Designing a minibinder against YafQ

The target is the bacterial mRNA interferase YafQ.

Target sequence: MKYTVKPTSKFQKDLKRIQKRGYDMRLMTDIIKKLANGEILPPKNRDHNLSGNYSNCRECHIAPDWLLIYEVYEDELFLYLTRTGSHSDLF

Starting binder sequence: MRERIEEILRRMAELRDERRRSGRATEDEKQEAFMLLLEGLSMSPGATPEDIEELYRLWDAIKAQ

Computed backbone of the complex, before any changes:
């Protein structure tokens, strides 16, 4: 993979929550693999930059009410998994 | 399917117990373990609840190194 994938402590707690809810983990893993390979996500994932407190982050939609917040560090080749979950979980 | 889940669990246990290479888990080993965790979590219905609990236990042990 192009980027080294690094989960935050908050992401790991989020991961347990969504897994216990029975979310389809294949959808998230497929998105993470695409990002880690440097692929551009298709329009349906609505990948975009965030601002404010998350100004170094991007957000995409794994599914309609399932967000992935991540950071890409091009110099280090890191993909930092920041948060995941429903809009209500994260905001 | 069942064979792959068992392979994942076995590889993660090896990463947890690895002492011969460095004395501690490297960042590359931690990334391998995390990607194995994601793959295991994605193998529903092949991964049982017990498999999922073990995946998390192994991951917690590896990341602590």

None of these binders has been made or tested, so every structure and binding effect is a prediction.

What does p.Phe34Asp do to the starting binder? The calculation strongly disfavors it. Phe34, on the binder's second helix, rests against the target's Val5, Pro7, Phe11 and Leu81. With aspartate, the binder cannot be placed reliably, probably because a small, charged group suits this greasy patch poorly.

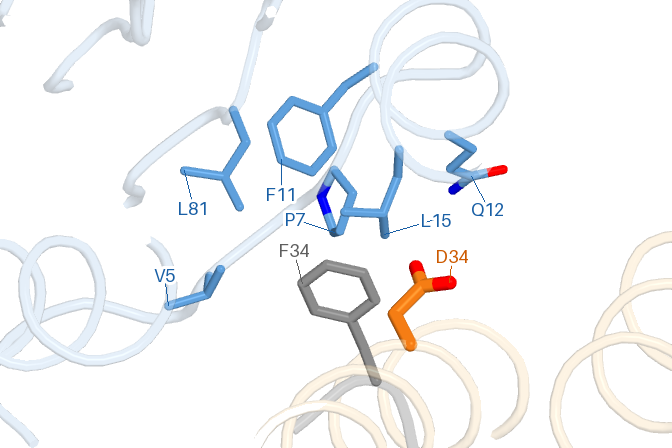
The p.Phe34Asp site, with the old side chain gray, the new one orange, and target residues including Val5, Pro7, Phe11 and Leu81 blue. Dashes in these pictures mark polar contacts in a single prediction; some don't hold up in repeat predictions, and the text doesn't count them.

How does p.Tyr56Phe fare, on the third helix? It is predicted to be harmless but no better, so it is not kept. Tyrosine lies against the target's Lys16, while phenylalanine also reaches Leu15 and Gln19. The hydroxyl seems dispensable, and wider contact brings no evident gain.

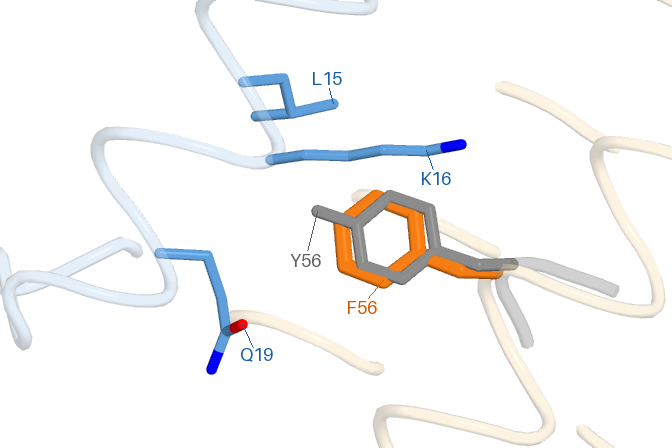
Mutation p.Tyr56Phe beside target Leu15, Lys16 and Gln19.

What about p.Leu38Phe + p.Lys63Met? This design comes out far behind in the prediction. Originally, Leu38 touches the target's Leu15 and Ile32, and binder Lys63 hydrogen-bonds to target Gln12. The mutant has no dependable modelled position. The ring may be too bulky, and methionine cannot replace lysine's bond, but neither mutation can be blamed alone.

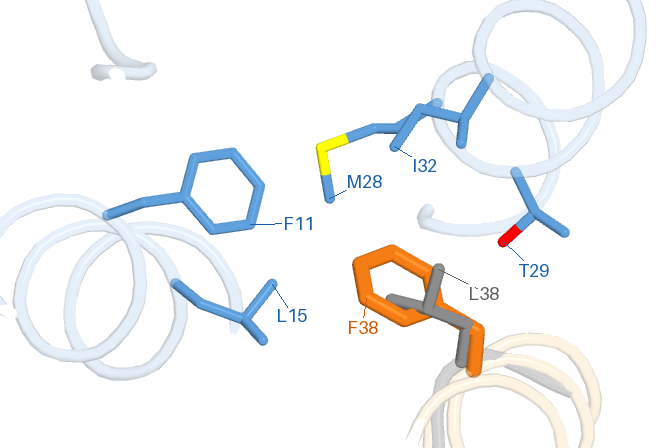
Mutation p.Leu38Phe among target Phe11, Leu15, Met28, Thr29 and Ile32.

What happens with p.Leu41Trp? The predicted effect is strongly negative. Tryptophan keeps leucine's contacts with the target's Leu15 and Met25 and adds Gln19. However, binder Leu38 loses target Leu15, and binder Trp59 loses its hydrogen bond to target Gln12, suggesting that the large ring disturbs the surrounding fit.

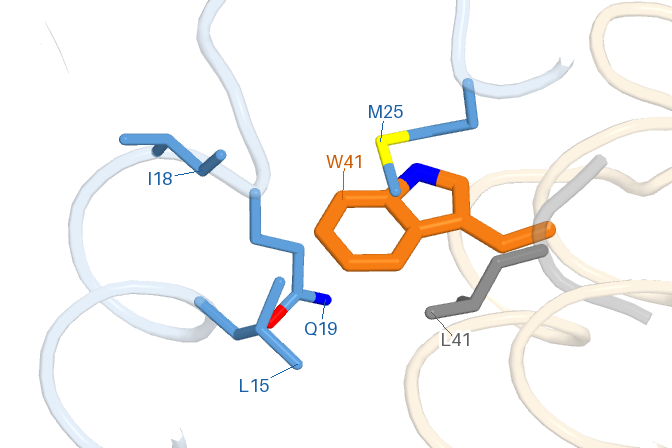
Mutation p.Leu41Trp with target Leu15, Ile18, Gln19 and Met25.

How does p.Phe34Val compare with the starting design? It is disfavored by the calculation. Of the target patch that phenylalanine covers, valine reaches only Pro7, and binder Leu38 again parts from target Leu15. Valine is hydrophobic but apparently too short.

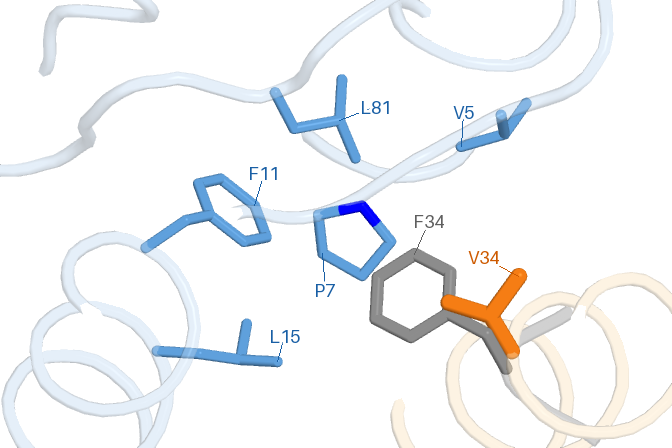
Mutation p.Phe34Val facing target Val5, Pro7, Phe11 and Leu81.

What comes of p.Met35Glu + p.Trp59Thr? The pair is predicted to be very damaging. Met35 nestles against the target's Met1, Val5 and Lys33, whereas glutamate finds no lasting partner. Trp59 leans on and hydrogen-bonds to target Gln12, which threonine only grazes. The salt bridge from binder Glu27 to target Lys6 also disappears. Lost nonpolar surface at either position could contribute.

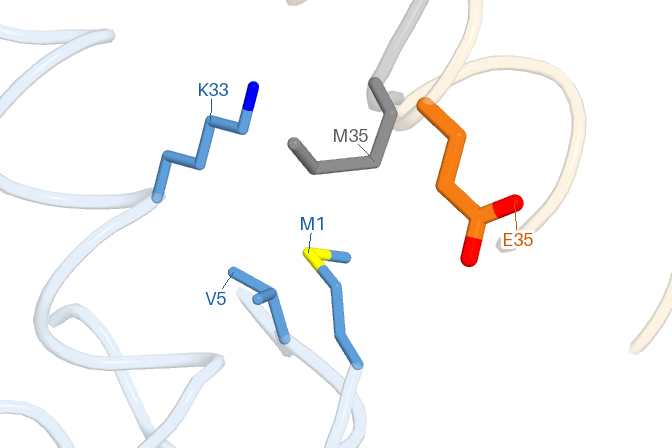
Mutation p.Met35Glu near target Met1, Val5 and Lys33.

Does p.Phe34Met change the prediction? Yes, the effect is large and negative. Methionine retains only target Pro7 from the ring's contacts, and gains elsewhere, such as binder Trp59 meeting that same proline, do not compensate. A flexible chain seems a poor substitute for a broad, flat ring.

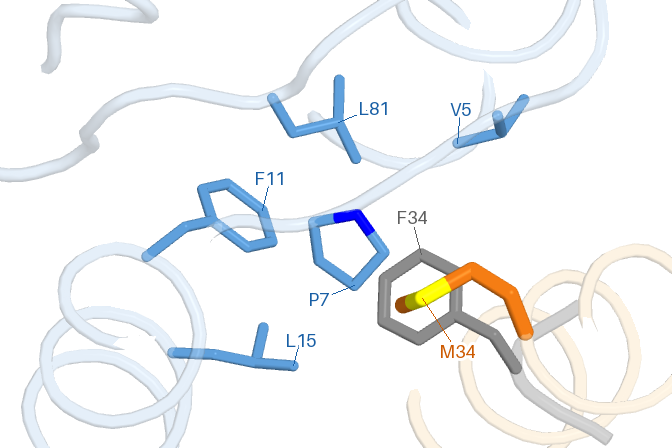
Mutation p.Phe34Met with target Val5, Pro7, Phe11 and Leu81.

Where does p.Leu37Arg + p.Lys63Glu land? It falls far behind in the prediction. Leu37 only brushes target Leu15, and arginine instead hydrogen-bonds to target Gln12. But binder positions 63 and 59 both lose their bonds to Gln12, and binder Gln31 lets go of the target's Val5 backbone. The trade looks poor, though each mutation's share is unknown.

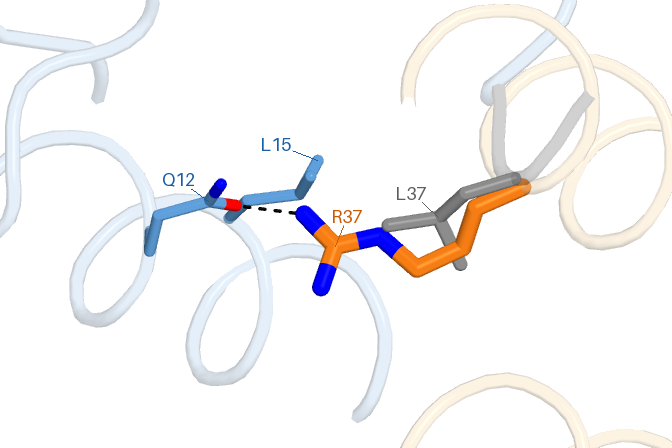
Mutation p.Leu37Arg beside target Gln12 and Leu15.

What is the effect of p.Met35Gln? It is predicted to be harmful. Glutamine is about methionine's size, yet it gives up the target's Met1 and Lys33 and scarcely reaches Val5. This suggests that the position needs nonpolar character as well as length.

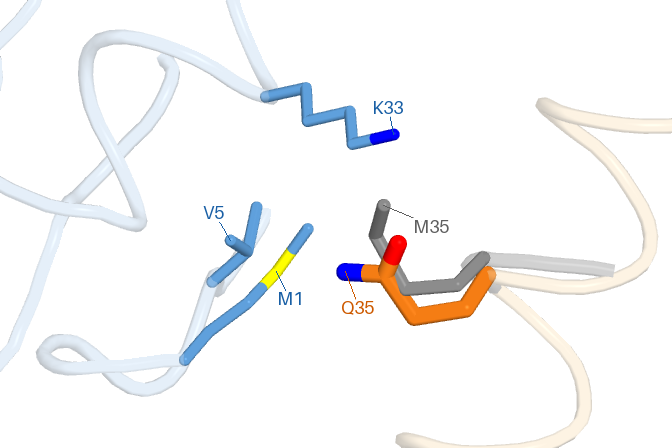
Mutation p.Met35Gln with target Met1, Val5 and Lys33.

How does the binder respond to p.Ser42Glu? The predicted effect is negative. Serine sits against the target's Arg26 and hydrogen-bonds to its Thr29 and Met25 backbone. Glutamate keeps the Thr29 bond and forms a salt bridge with Arg26, but loses the backbone bond. That close-fitting bond may be worth more than the charge pair.

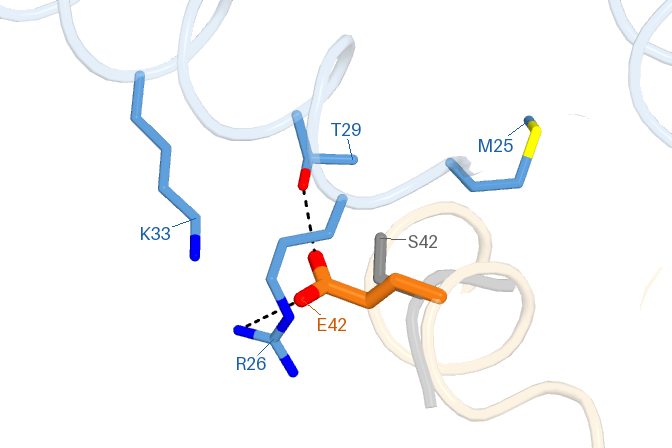
Mutation p.Ser42Glu among target Met25, Arg26, Thr29 and Lys33.

What does p.Asp28Ala + p.Glu39Asp do? It comes out ahead in the prediction and becomes the best design so far, so both mutations carry forward. Position 28 has no stable target contact before or after. Glu39 has none either, but the shorter Asp39 forms a salt bridge with target Lys33. That bridge is a plausible explanation, although neither mutation is tried alone.

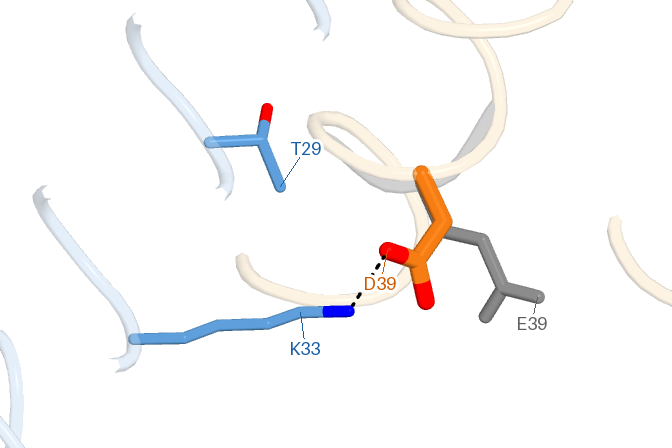
Mutation p.Glu39Asp beside target Thr29 and Lys33.

On this background, how does p.Phe34Ile + p.Leu38Val fare? It is heavily disfavored by the calculation. Ile34 holds the target's Val5 and Pro7 but misses Phe11 and Leu81. Val38 meets target Thr29 in place of Leu15 and Ile32, and binder Ser42 loses its hydrogen bonds. The smaller, branched side chains probably underfill the hydrophobic center together.

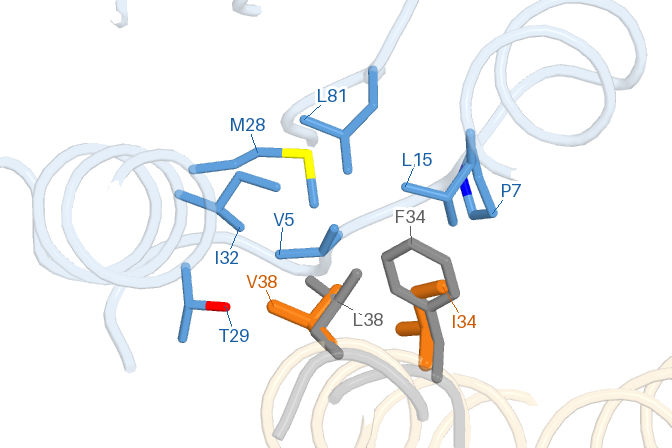
Mutations p.Phe34Ile + p.Leu38Val with target Val5, Pro7, Leu15, Thr29, Ile32 and Leu81.

And p.Asp39Lys + p.Ser42Trp? This pair is predicted to be very harmful, and no trustworthy arrangement of the complex emerges. Lysine puts a positive charge where aspartate pairs with target Lys33, while tryptophan puts bulk where serine bonds to target Met25 and Thr29. Repulsion, crowding or both could be responsible.

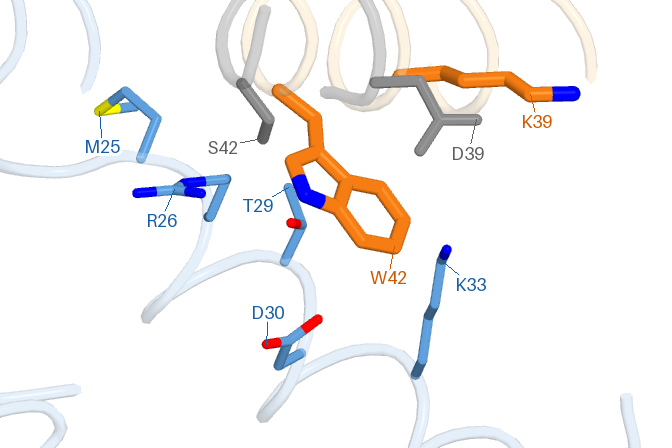
Mutations p.Asp39Lys + p.Ser42Trp near target Met25, Arg26, Thr29, Asp30 and Lys33.

What follows from p.Ser42Met? The design trails far behind in the prediction. Methionine touches the target's Met25, Arg26 and Thr29 but makes none of serine's hydrogen bonds. As with glutamate, a longer side chain seems unable to replace the small hydroxyl.

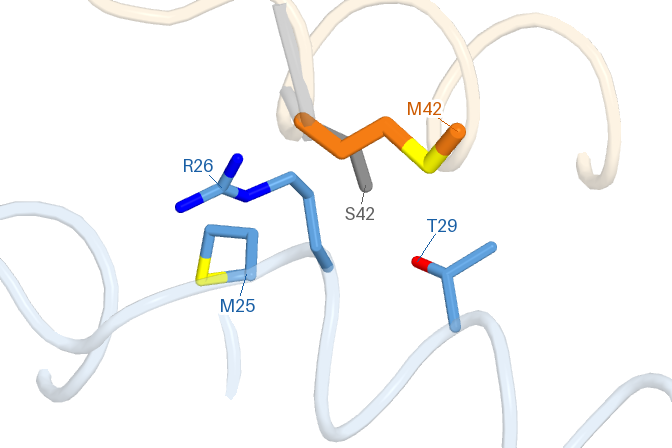
Mutation p.Ser42Met against target Met25, Arg26 and Thr29.

What happens with p.Leu37Ala? The predicted effect is strongly negative. Leucine's faint contact with target Leu15 vanishes, which hardly explains so large a change. Elsewhere contacts shift, with binder Leu38 losing target Leu15 and binder Trp59 losing its bond to target Gln12. Leu37 may therefore help hold its neighbors in place.

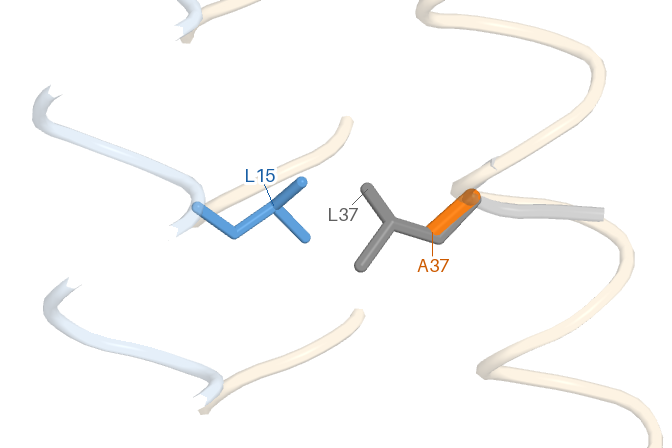
Mutation p.Leu37Ala beside target Leu15.

How does p.Gln31Ser compare with the best design so far? It is predicted to be advantageous and is kept. In the parent design, Gln31 rests on target Thr4 but lacks the hydrogen bond to the target's Val5 backbone seen at the start. Serine touches both residues and restores that bond. Binder Phe34 gains target Leu15, and binder Met35 gains target Ile32, so the shorter side chain may let the helix settle closer.

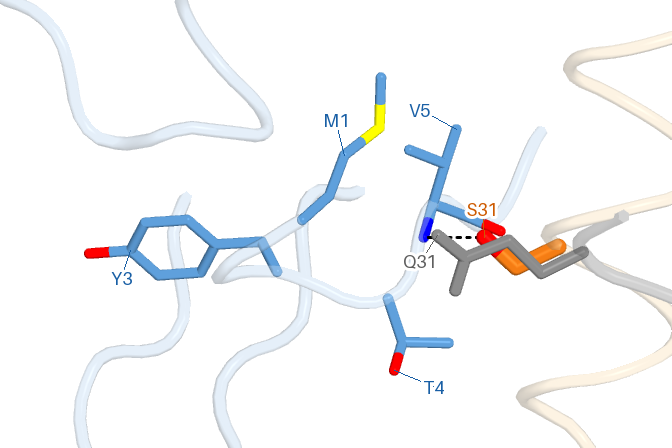
Mutation p.Gln31Ser with target Met1, Tyr3, Thr4 and Val5.

What does p.Glu27Asp do? It is predicted to be tolerated, with essentially no change, and is not adopted. Aspartate preserves the salt bridge with target Lys6 and also lies against that residue. Charge appears to matter more than length here.

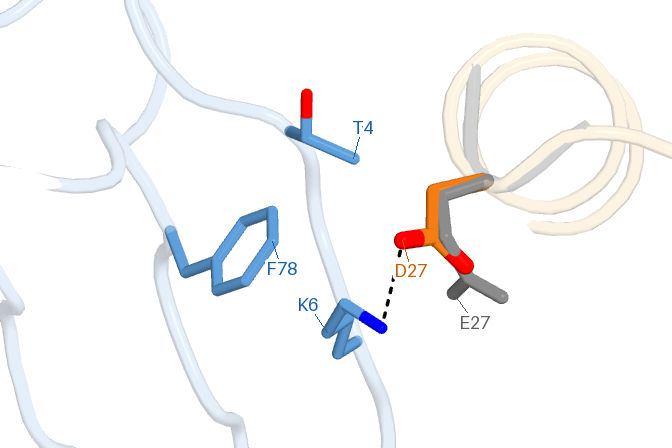
Mutation p.Glu27Asp near target Thr4, Lys6 and Phe78.

The best design overall carries p.Asp28Ala + p.Gln31Ser + p.Glu39Asp. It comes out far ahead of the start in the prediction, with a confidently modelled interface.

Final binder sequence: MRERIEEILRRMAELRDERRRSGRATEAEKSEAFMLLLDGLSMSPGATPEDIEELYRLWDAIKAQ

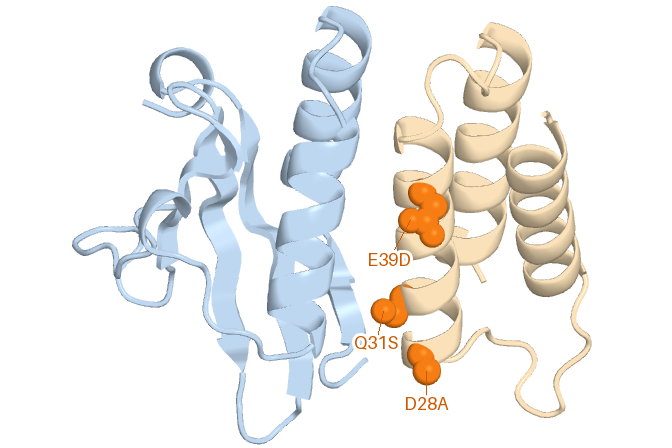
The final complex, with the target pale blue, the binder pale orange, and the side chains from p.Asp28Ala + p.Gln31Ser + p.Glu39Asp as orange spheres.

Against YafQ, the predictions favor a closely fitted hydrophobic center on the binder's second helix. Position 34 wants phenylalanine, covering the target's Pro7, Phe11, Leu15 and Leu81. Methionine suits position 35, and leucine suits 37 and 41, even though 37 hardly meets the target. Leucine also looks preferable at 38, on evidence from paired mutations only.

Around this center, the predictions favor serines at 31 and 42 that hydrogen-bond to the target's backbone, an acidic residue at 27 facing target Lys6, and aspartate at 39 facing target Lys33. On the third helix, position 56 accepts tyrosine or phenylalanine, while Trp59 and Lys63, changed only in pairs, seem worth keeping beside target Gln12. The changes to avoid are shrinking the central side chains or making them polar, adding bulk at 41 or 42, and trading a backbone hydrogen bond for extra side-chain contact.